Target, a bacterial methylated-DNA-[protein]-cysteine S-methyltransferase DNA binding domain-containing protein: MSAASAGAGDRFTPFEASVAAVLDALRPGEVVTYGEVAAEAGHPGAHRAVGRFLGLHDGFPWWRVVTSTGRLVPGHEVEQADRLAAEGVATGDGRVRPG

Starting design, a 77-residue minibinder: QSRPATPAELRVNDNFILIGILLKKGELKYAGEIFRELMAAGEGSRQDLIDFYKSLSPKEQERFIKVYKQYKREAAQ

Here is the predicted structure of the unmutated complex.
Amino acid sequence: MSAASAGAGDRFTPFEASVAAVLDALRPGEVVTYGEVAAEAGHPGAHRAVGRFLGLHDGFPWWRVVTSTGRLVPGHEVEQADRLAAEGVATGDGRVRPG
Amino acid sequence: QSRPATPAELRVNDNFILIGILLKKGELKYAGEIFRELMAAGEGSRQDLIDFYKSLSPKEQERFIKVYKQYKREAAQ
């Protein structure tokens, strides 16, 4: 087993692999919270670590993940809202409409 | 969770999540804006800030210090 550096960003810790699997399973139009991703990955309460994972890796559907109140990522709201709108998800005032 | 989280508790948790994401991405301006929101509301106890800081990677810690120093400069104005 080679170190995680063998393929840049391709080798994840077990936690990261679980998070990646949850994120890869999301379909267009699905919106989840950071806490929901952590719980589905088998690590309830690790919601901040999910945020860190998404901040590090660009190849995952980061736009489908929001805060507990539906808040979009500050400074990235236009891009996130555009991607969500393309998937039929309404937003307003930097938040996904709950539902 | 036998009681609902208060609006302040939800804001604190959400703010730390967002700050963490933004520090990882290197978006210090926006991380600073969220940090100012946290501090202006009187939220983010000393212990919460210490716990948050300790949860960061060394690079994120360095970025957080820059955000904190900028906040202190602005508050000194």
């Amino acid at each position: 087993m080679s170190a995680a550096s063998a393929g840049a960003g391709d080798r994840f810790t077990p936690f990261e692999a679980s998070v990646a699997a949850v994120l890869d399973a999301l379909r267009p139009g699905e919106v989840v919270t950071y806490g929901e991703v952590a719980a589905e990955a088998g690590h309830p309460g690790a919601h901040r670590a999910v945020g860190r994972f998404l901040g590090l890796h660009d190849g995952f559907p980061w736009w489908r993940v929001v805060t507990s109140t539906g808040r979009l990522v500050p400074g990235h709201e236009v891009e996130q809202a555009d991607r969500l709108a393309a998937e039929g998800v309404a937003t307003g005032d930097g938040r996904v409409r709950p539902g | 969770q036998s009681r609902p989280a208060t609006p302040a508790e939800l804001r604190v948790n959400d703010n730390f999540i967002l700050i963490g994401i933004l520090l990882k991405k290197g978006e210090l301006k926006y991380a600073g804006e969220i940090f100012r929101e946290l501090m202006a509301a009187g939220e983010g106890s000393r212990q919460d800030l210490i716990d948050f800081y300790k949860s960061l990677s060394p690079k994120e810690q360095e970025r957080f210090i820059k955000v904190y120093k900028q906040y202190k400069r602005e508050a000194a104005q």

The site has a helical part, including target Tyr34, His47, Arg48, Gly55 and Leu56, and a loop part running from Thr67 to His76. The binder's first helix spans both. Its Phe16, Ile17, Ile21 and Lys24 lie against the target's helices, while Asp14, Leu18 and Leu22 meet the loop. Binder Glu27, just beyond that helix, also reaches the target loop, as do Tyr30, Ile34 and Glu37 in the second helix.

All structures and binding effects here are computed predictions, not measurements. Each trial alters the current lead, initially the starting design, and is judged against it.

## Trial 1: positions 30 and 37

What do Tyr30Thr and Glu37Asp do in the binder's second helix?

Result: Predicted binding is far weaker. In the current lead, Tyr30 rests against target Pro74 and Gly75, and Glu37 forms a salt bridge with target Arg71. Both replacements are shorter and may fail to reach these partners, but the variant cannot be placed reliably, so its contacts are unknown.

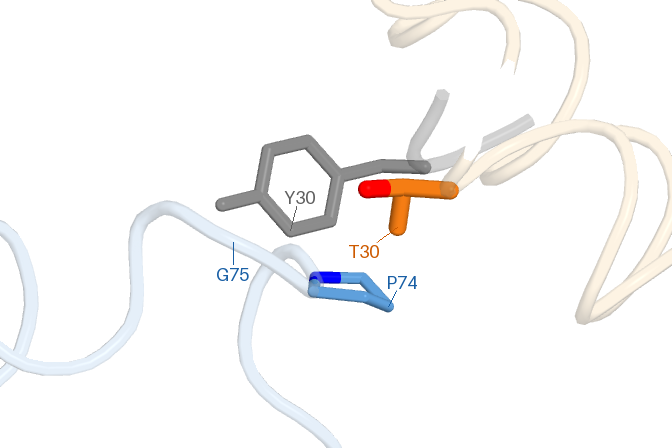
Tyr30Thr beside target Pro74 and Gly75, with the old side chain in gray, the new one in orange and target residues in blue. These views use one predicted model apiece and draw its polar contacts as dashes; the text goes by what most predictions agree on, which may be fewer bonds.

## Trial 2: position 5

How does Ala5Met fare, in the loop before the first helix?

Result: It comes out ahead in the prediction and joins the current lead. Alanine has no consistent contact with the target, whereas methionine reaches target His47. The long, flexible side chain probably helps by adding packing against the histidine ring.

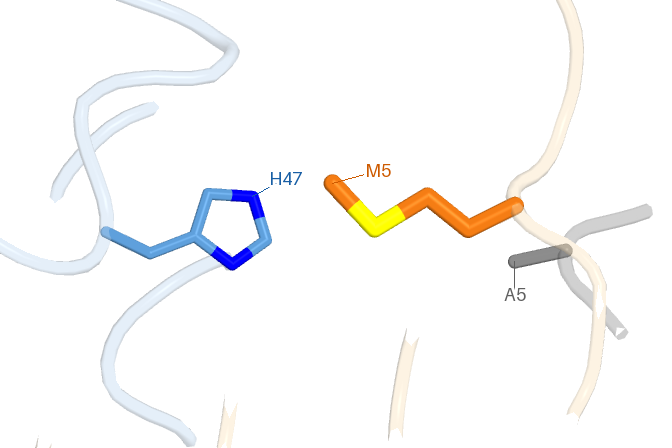
Ala5Met near target His47, with the old binder laid onto the new pose.

## Trial 3: positions 30 and 60

What happens when Tyr30His is paired with Glu60Leu in the fourth helix?

Result: The modelled interaction gets weaker. His30 still meets target Pro74 and Gly75, but Leu60 gives up the glutamate's salt bridge to target Arg52, and binder Lys24 loses touch with target Gly55. The missing charge pair or the smaller, more polar ring could be responsible.

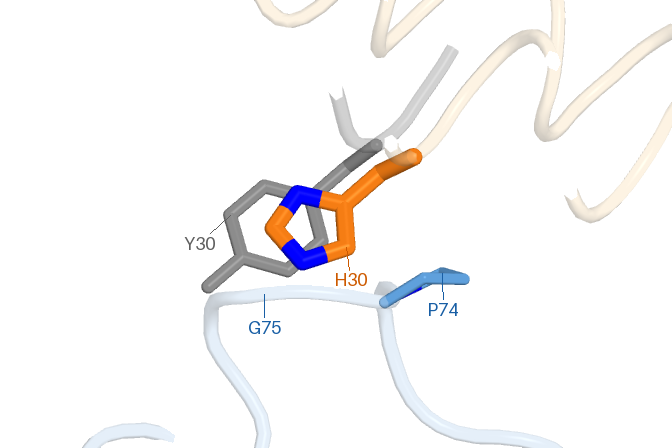
Tyr30His beside target Pro74 and Gly75.

## Trial 4: position 30

What does Tyr30Gln do on its own?

Result: The variant is predicted to bind more weakly. Glutamine keeps the contact with target Pro74 but loses Gly75. Aromatic rings often stack well against proline and the exposed backbone of glycine, and a flexible amide probably covers this surface less well.

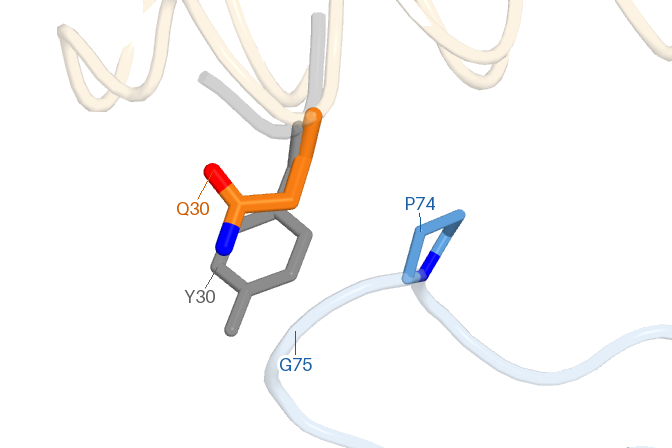
Tyr30Gln with target Pro74 and Gly75.

## Trial 5: positions 22 and 27

How does the binder respond to Leu22Ala in the first helix and Glu27Asp in the following loop?

Result: It falls far behind in the prediction. Leu22 ordinarily sits against target Pro74, while Glu27 touches and hydrogen-bonds to target His76. Shortening both may loosen the hold on the target loop, though there is no dependable model of the new complex to show this.

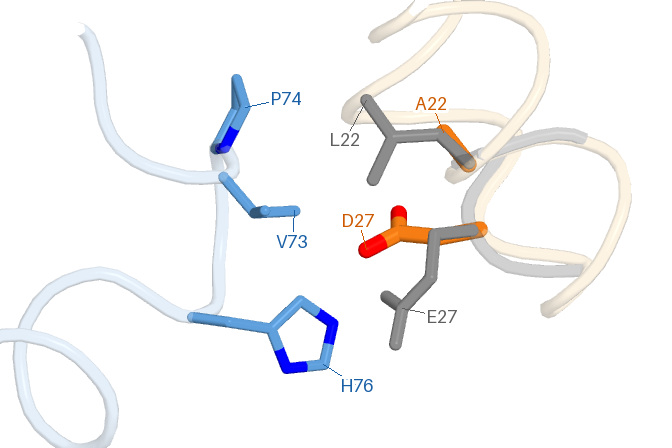
Glu27Asp and Leu22Ala near target Val73, Pro74 and His76, with the variant laid onto the earlier design's pose.

## Trial 6: positions 16 and 18

What follows from Phe16Asp and Leu18Ser, both in the first helix?

Result: Predicted binding is much weaker, and the binder's placement becomes uncertain. In the current lead, Phe16 lies along target Arg48, and Leu18 nestles among target Thr67, Arg71 and Pro74. Aspartate could in principle pair with arginine, but the combined loss of hydrophobic bulk seems to outweigh any such benefit.

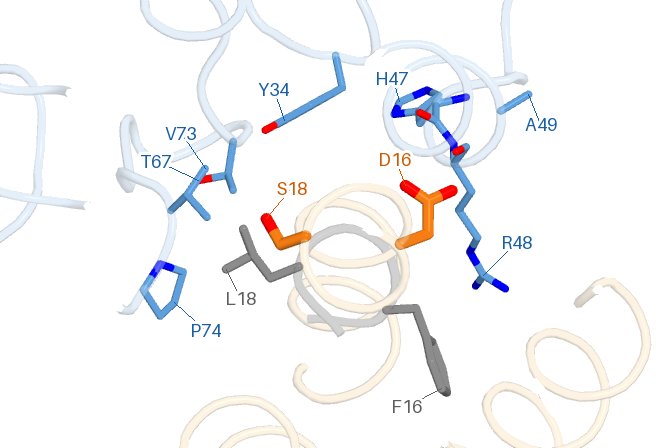
Leu18Ser and Phe16Asp laid onto the earlier design's pose, among target residues including Arg48, Thr67 and Pro74.

## Trial 7: positions 14 and 27

Where do Asp14Glu, in the first helix, and Glu27Asn leave the design?

Result: It comes out far behind in the prediction. Like aspartate, Glu14 touches target Thr67 and Ser68 and hydrogen-bonds to the serine's side chain and backbone. Asn27 keeps the hydrogen bond to target His76 but loses the packing against it. These modest contact changes do not explain so large a drop.

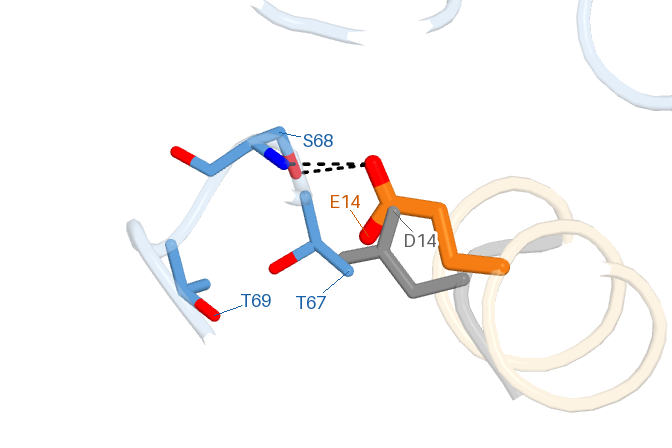
Asp14Glu beside target Thr67, Ser68 and Thr69.

## Trial 8: positions 10 and 22

What is the effect of Leu10Lys with Leu22Phe, toward opposite ends of the first helix?

Result: The modelled interaction gets far weaker, with no trustworthy bound arrangement. Beforehand, Leu10 only grazes target Ser68, and Leu22 contacts target Pro74. A rigid phenyl ring might crowd the loop, or lysine might be unwelcome at an arginine-rich site, but the two effects cannot be separated.

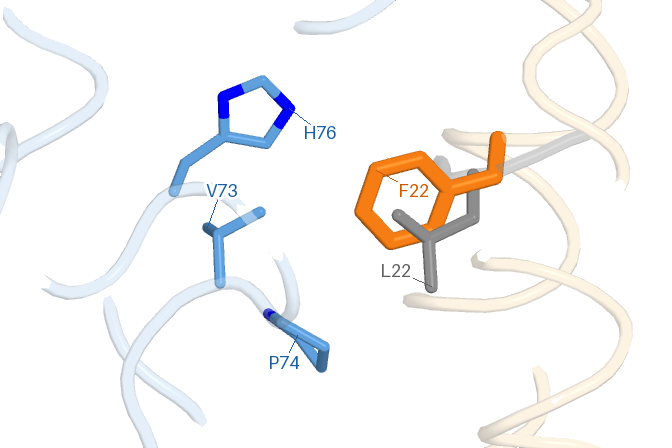
Leu22Phe near target Val73, Pro74 and His76.

## Trial 9: position 22

How does Leu22His fare alone?

Result: Predicted binding is weaker. Histidine replaces leucine's packing against target Pro74 with a hydrogen bond to that residue's backbone. Polar groups must shed water to form such a bond, so it may be worth less than the nonpolar fit it displaces.

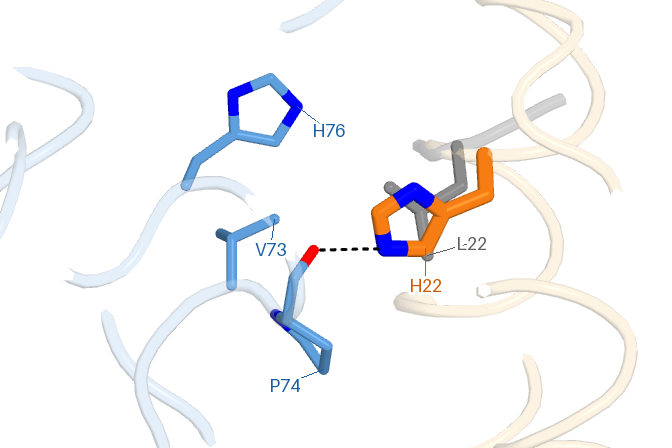
Leu22His beside target Val73, Pro74 and His76.

## Trial 10: positions 13 and 21

What do Asn13Gln and Ile21Thr do in the first helix?

Result: The variant is predicted to bind far more weakly. In the current lead, Asn13 hydrogen-bonds to target His47 and Arg48, and Ile21 presses against target Tyr34 and Gly51. A longer amide could misalign those bonds, and threonine offers less nonpolar surface, but the new complex is too uncertain to check either idea.

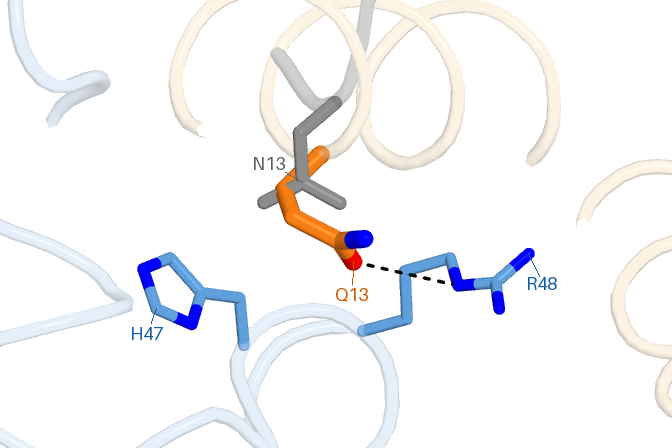
Asn13Gln with target His47 and Arg48.

## Trial 11: positions 22 and 37

What comes of combining Leu22Asn and Glu37His?

Result: The pair comes out behind in the prediction. Asn22, like histidine before it, trades packing for a hydrogen bond to the backbone of target Pro74, while His37 loses the salt bridge to target Arg71. Elsewhere, binder Ile21 gains contact with target Val73, and binder Ser55 gains a backbone hydrogen bond with target Arg52. These additions apparently fail to compensate.

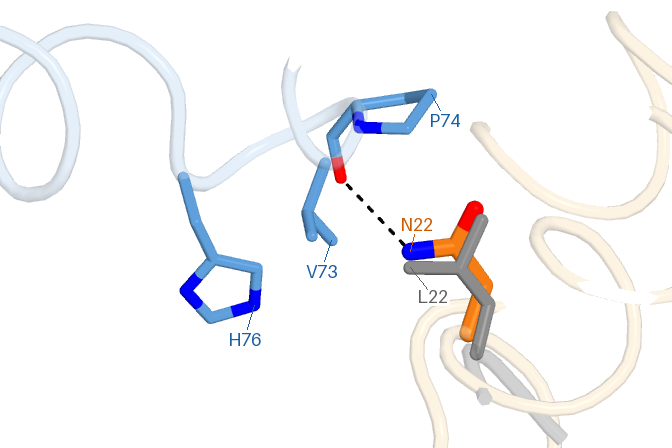
Leu22Asn near target Val73, Pro74 and His76.

## Trial 12: positions 22 and 60

How do Leu22Met and Glu60Tyr compare with the current lead?

Result: The modelled interaction gets much weaker. Methionine preserves leucine's contact with target Pro74, while Tyr60 loses the salt bridge to target Arg52 and merely brushes target Leu56. That lost charge pair is a plausible cause, echoing trial 3, although methionine may also fit less well.

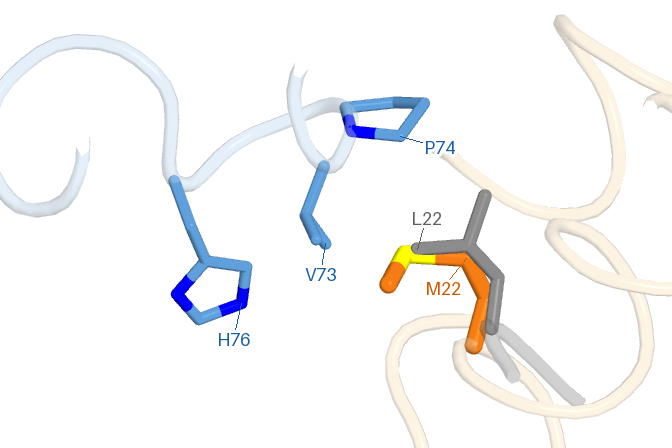
Leu22Met with target Val73, Pro74 and His76.

## Trial 13: positions 10 and 34

What happens with Leu10Phe in the first helix and Ile34Ser in the second?

Result: Predicted binding is far weaker. Phe10 makes fuller contact than leucine, lying against target His47 and Ser68. However, Ser34 hardly reaches target Pro74, where isoleucine sat, and binder Glu27 loses its hydrogen bond to target His76. The losses along the target loop may outweigh anything the new ring adds.

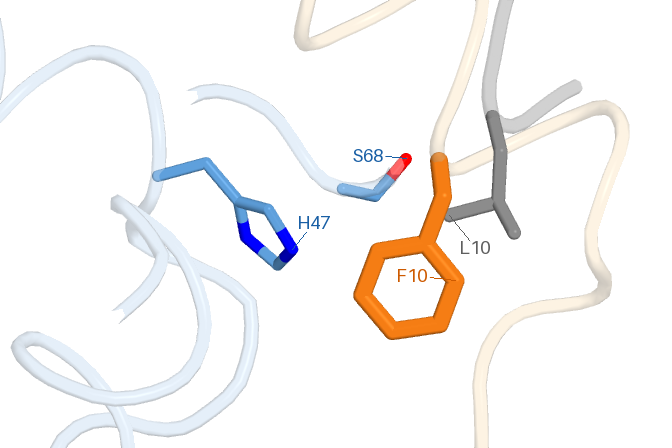
Leu10Phe beside target His47 and Ser68.

## Trial 14: positions 1 and 14

What does Gln1Met, at the binder's amino terminus, do together with Asp14Lys?

Result: The design lands far behind in the prediction and has no well-defined position on the target. Gln1 has no lasting contact to lose, whereas Asp14 hydrogen-bonds to target Ser68. Lysine is therefore the likelier culprit: its side chain cannot accept hydrogen bonds and would bring positive charge near target Arg71.

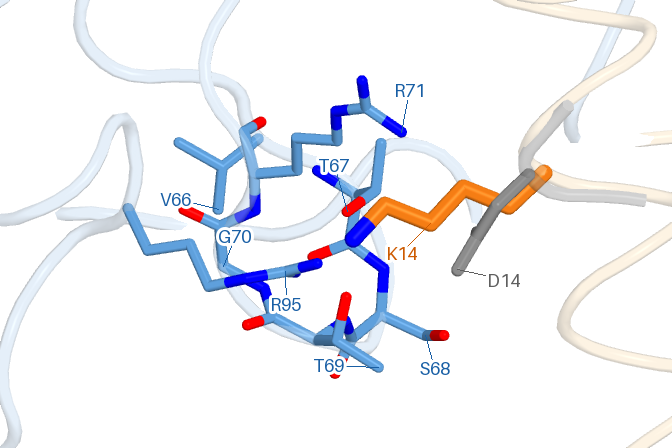
Asp14Lys laid onto the earlier design's pose, with target Val66 through Arg71 and Arg95.

## Trial 15: positions 15 and 30

How does the design fare with Asn15Phe, in the first helix, and Tyr30Phe?

Result: It is predicted to bind more tightly, and both substitutions enter the current lead. Phe30 keeps tyrosine's contacts with target Pro74 and Gly75, suggesting that the hydroxyl is dispensable. Position 15 only skims target Arg71 before and after. The contacts do not explain the gain, and neither substitution can take the credit alone.

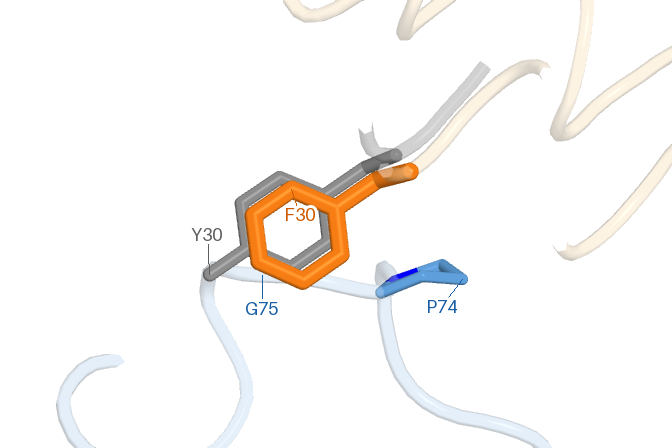
Tyr30Phe beside target Pro74 and Gly75.

## Trial 16: positions 24 and 34

What is the effect of Lys24Val, late in the first helix, with Ile34Val?

Result: The modelled interaction gets far stronger, making this the current lead. Val24 retains lysine's contacts with target Gly55 and Leu56 and adds Arg52, while Val34 still meets target Pro74. The salt bridge from binder Glu60 to target Arg52, seen in some earlier models, is regained. Removing a positive charge near that arginine may help, though the two valines are not tested separately.

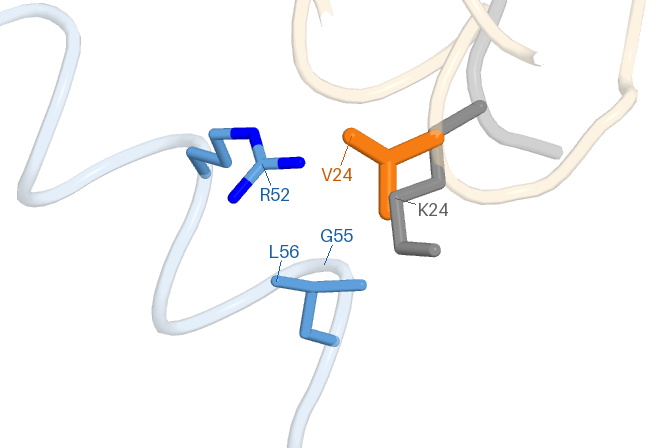
Lys24Val with target Arg52, Gly55 and Leu56.

## Trial 17: positions 14 and 21

Where do Asp14Gln and Ile21Asp take the design?

Result: Predicted binding is much weaker, and no reliable complex emerges. Glutamine lengthens and neutralizes the side chain that hydrogen-bonds to target Ser68. Aspartate puts a charge where Ile21 lies against target Tyr34 and Gly51, and burying it would probably be costly.

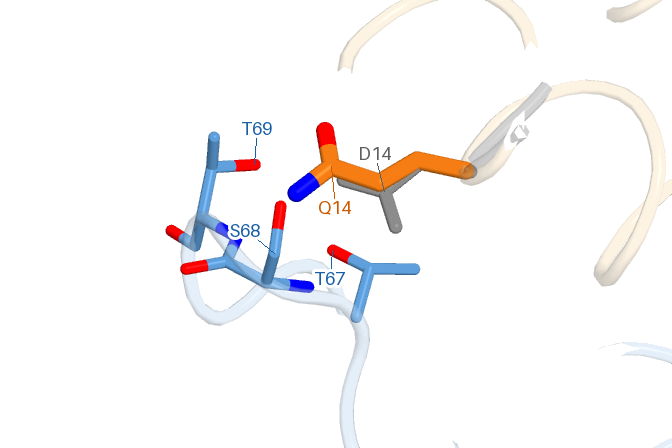
Asp14Gln near target Thr67, Ser68 and Thr69, with the variant laid onto the earlier design's pose.

## Trial 18: positions 13 and 37

What do Asn13Phe and Glu37Val do together?

Result: They come out far behind in the prediction. Phe13 touches target His47 but forfeits asparagine's hydrogen bonds to His47 and Arg48, and Val37 loses the salt bridge to target Arg71. Binder Met5 also loses contact with His47. Binder Asp14 gains a hydrogen bond to target Thr69, and binder Phe15 and Phe52 settle against target Arg71 and Arg48 respectively, but this seems a poor exchange.

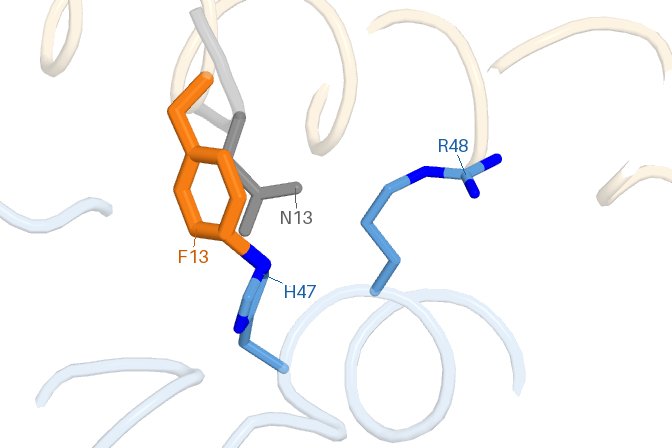
Asn13Phe beside target His47 and Arg48.

## What this target wants

The best design is the one from trial 16, carrying Ala5Met, Asn15Phe, Lys24Val, Tyr30Phe and Ile34Val. It is predicted to bind far more tightly than the start, and its interface is modelled with confidence.

Final sequence: QSRPMTPAELRVNDFFILIGILLVKGELKFAGEVFRELMAAGEGSRQDLIDFYKSLSPKEQERFIKVYKQYKREAAQ

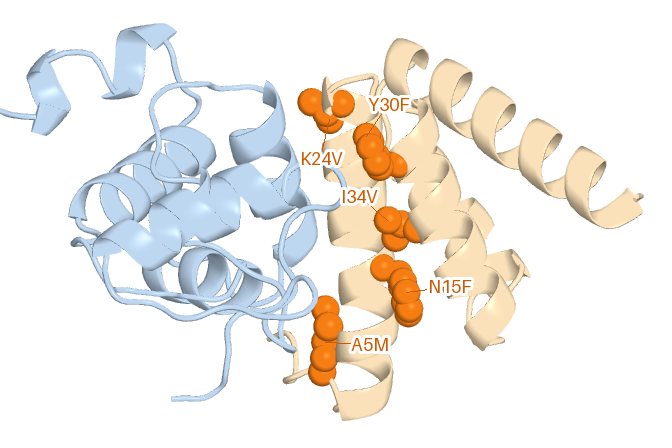
The whole final complex, with the target in pale blue, the binder in pale orange and side chains that differ from the start as orange spheres.

The predictions favor nonpolar cover for target Pro74, supplied by binder Leu18, Leu22, Phe30 and Val34. Single substitutions support leucine over histidine at 22 and tyrosine over glutamine at 30, where phenylalanine also serves. Against the target's helices, the favored design presents hydrophobic Phe16, Ile17, Ile21 and Val24, with Met5 reaching target His47.

Around this packing, the predictions favor well-matched polar partners: binder Asn13 for target His47 and Arg48, Asp14 for target Ser68, Glu27 for target His76, and Glu37 and Glu60 for target Arg71 and Arg52. These preferences come from paired substitutions, so each is less certain individually.

The changes to avoid, according to the predictions, are making the hydrophobic contacts small or polar, removing the acidic partners of the target's arginines and, probably, placing positive charge near those arginines. Even a change in side-chain length at binder positions 13, 14, 27 or 37 deserves caution.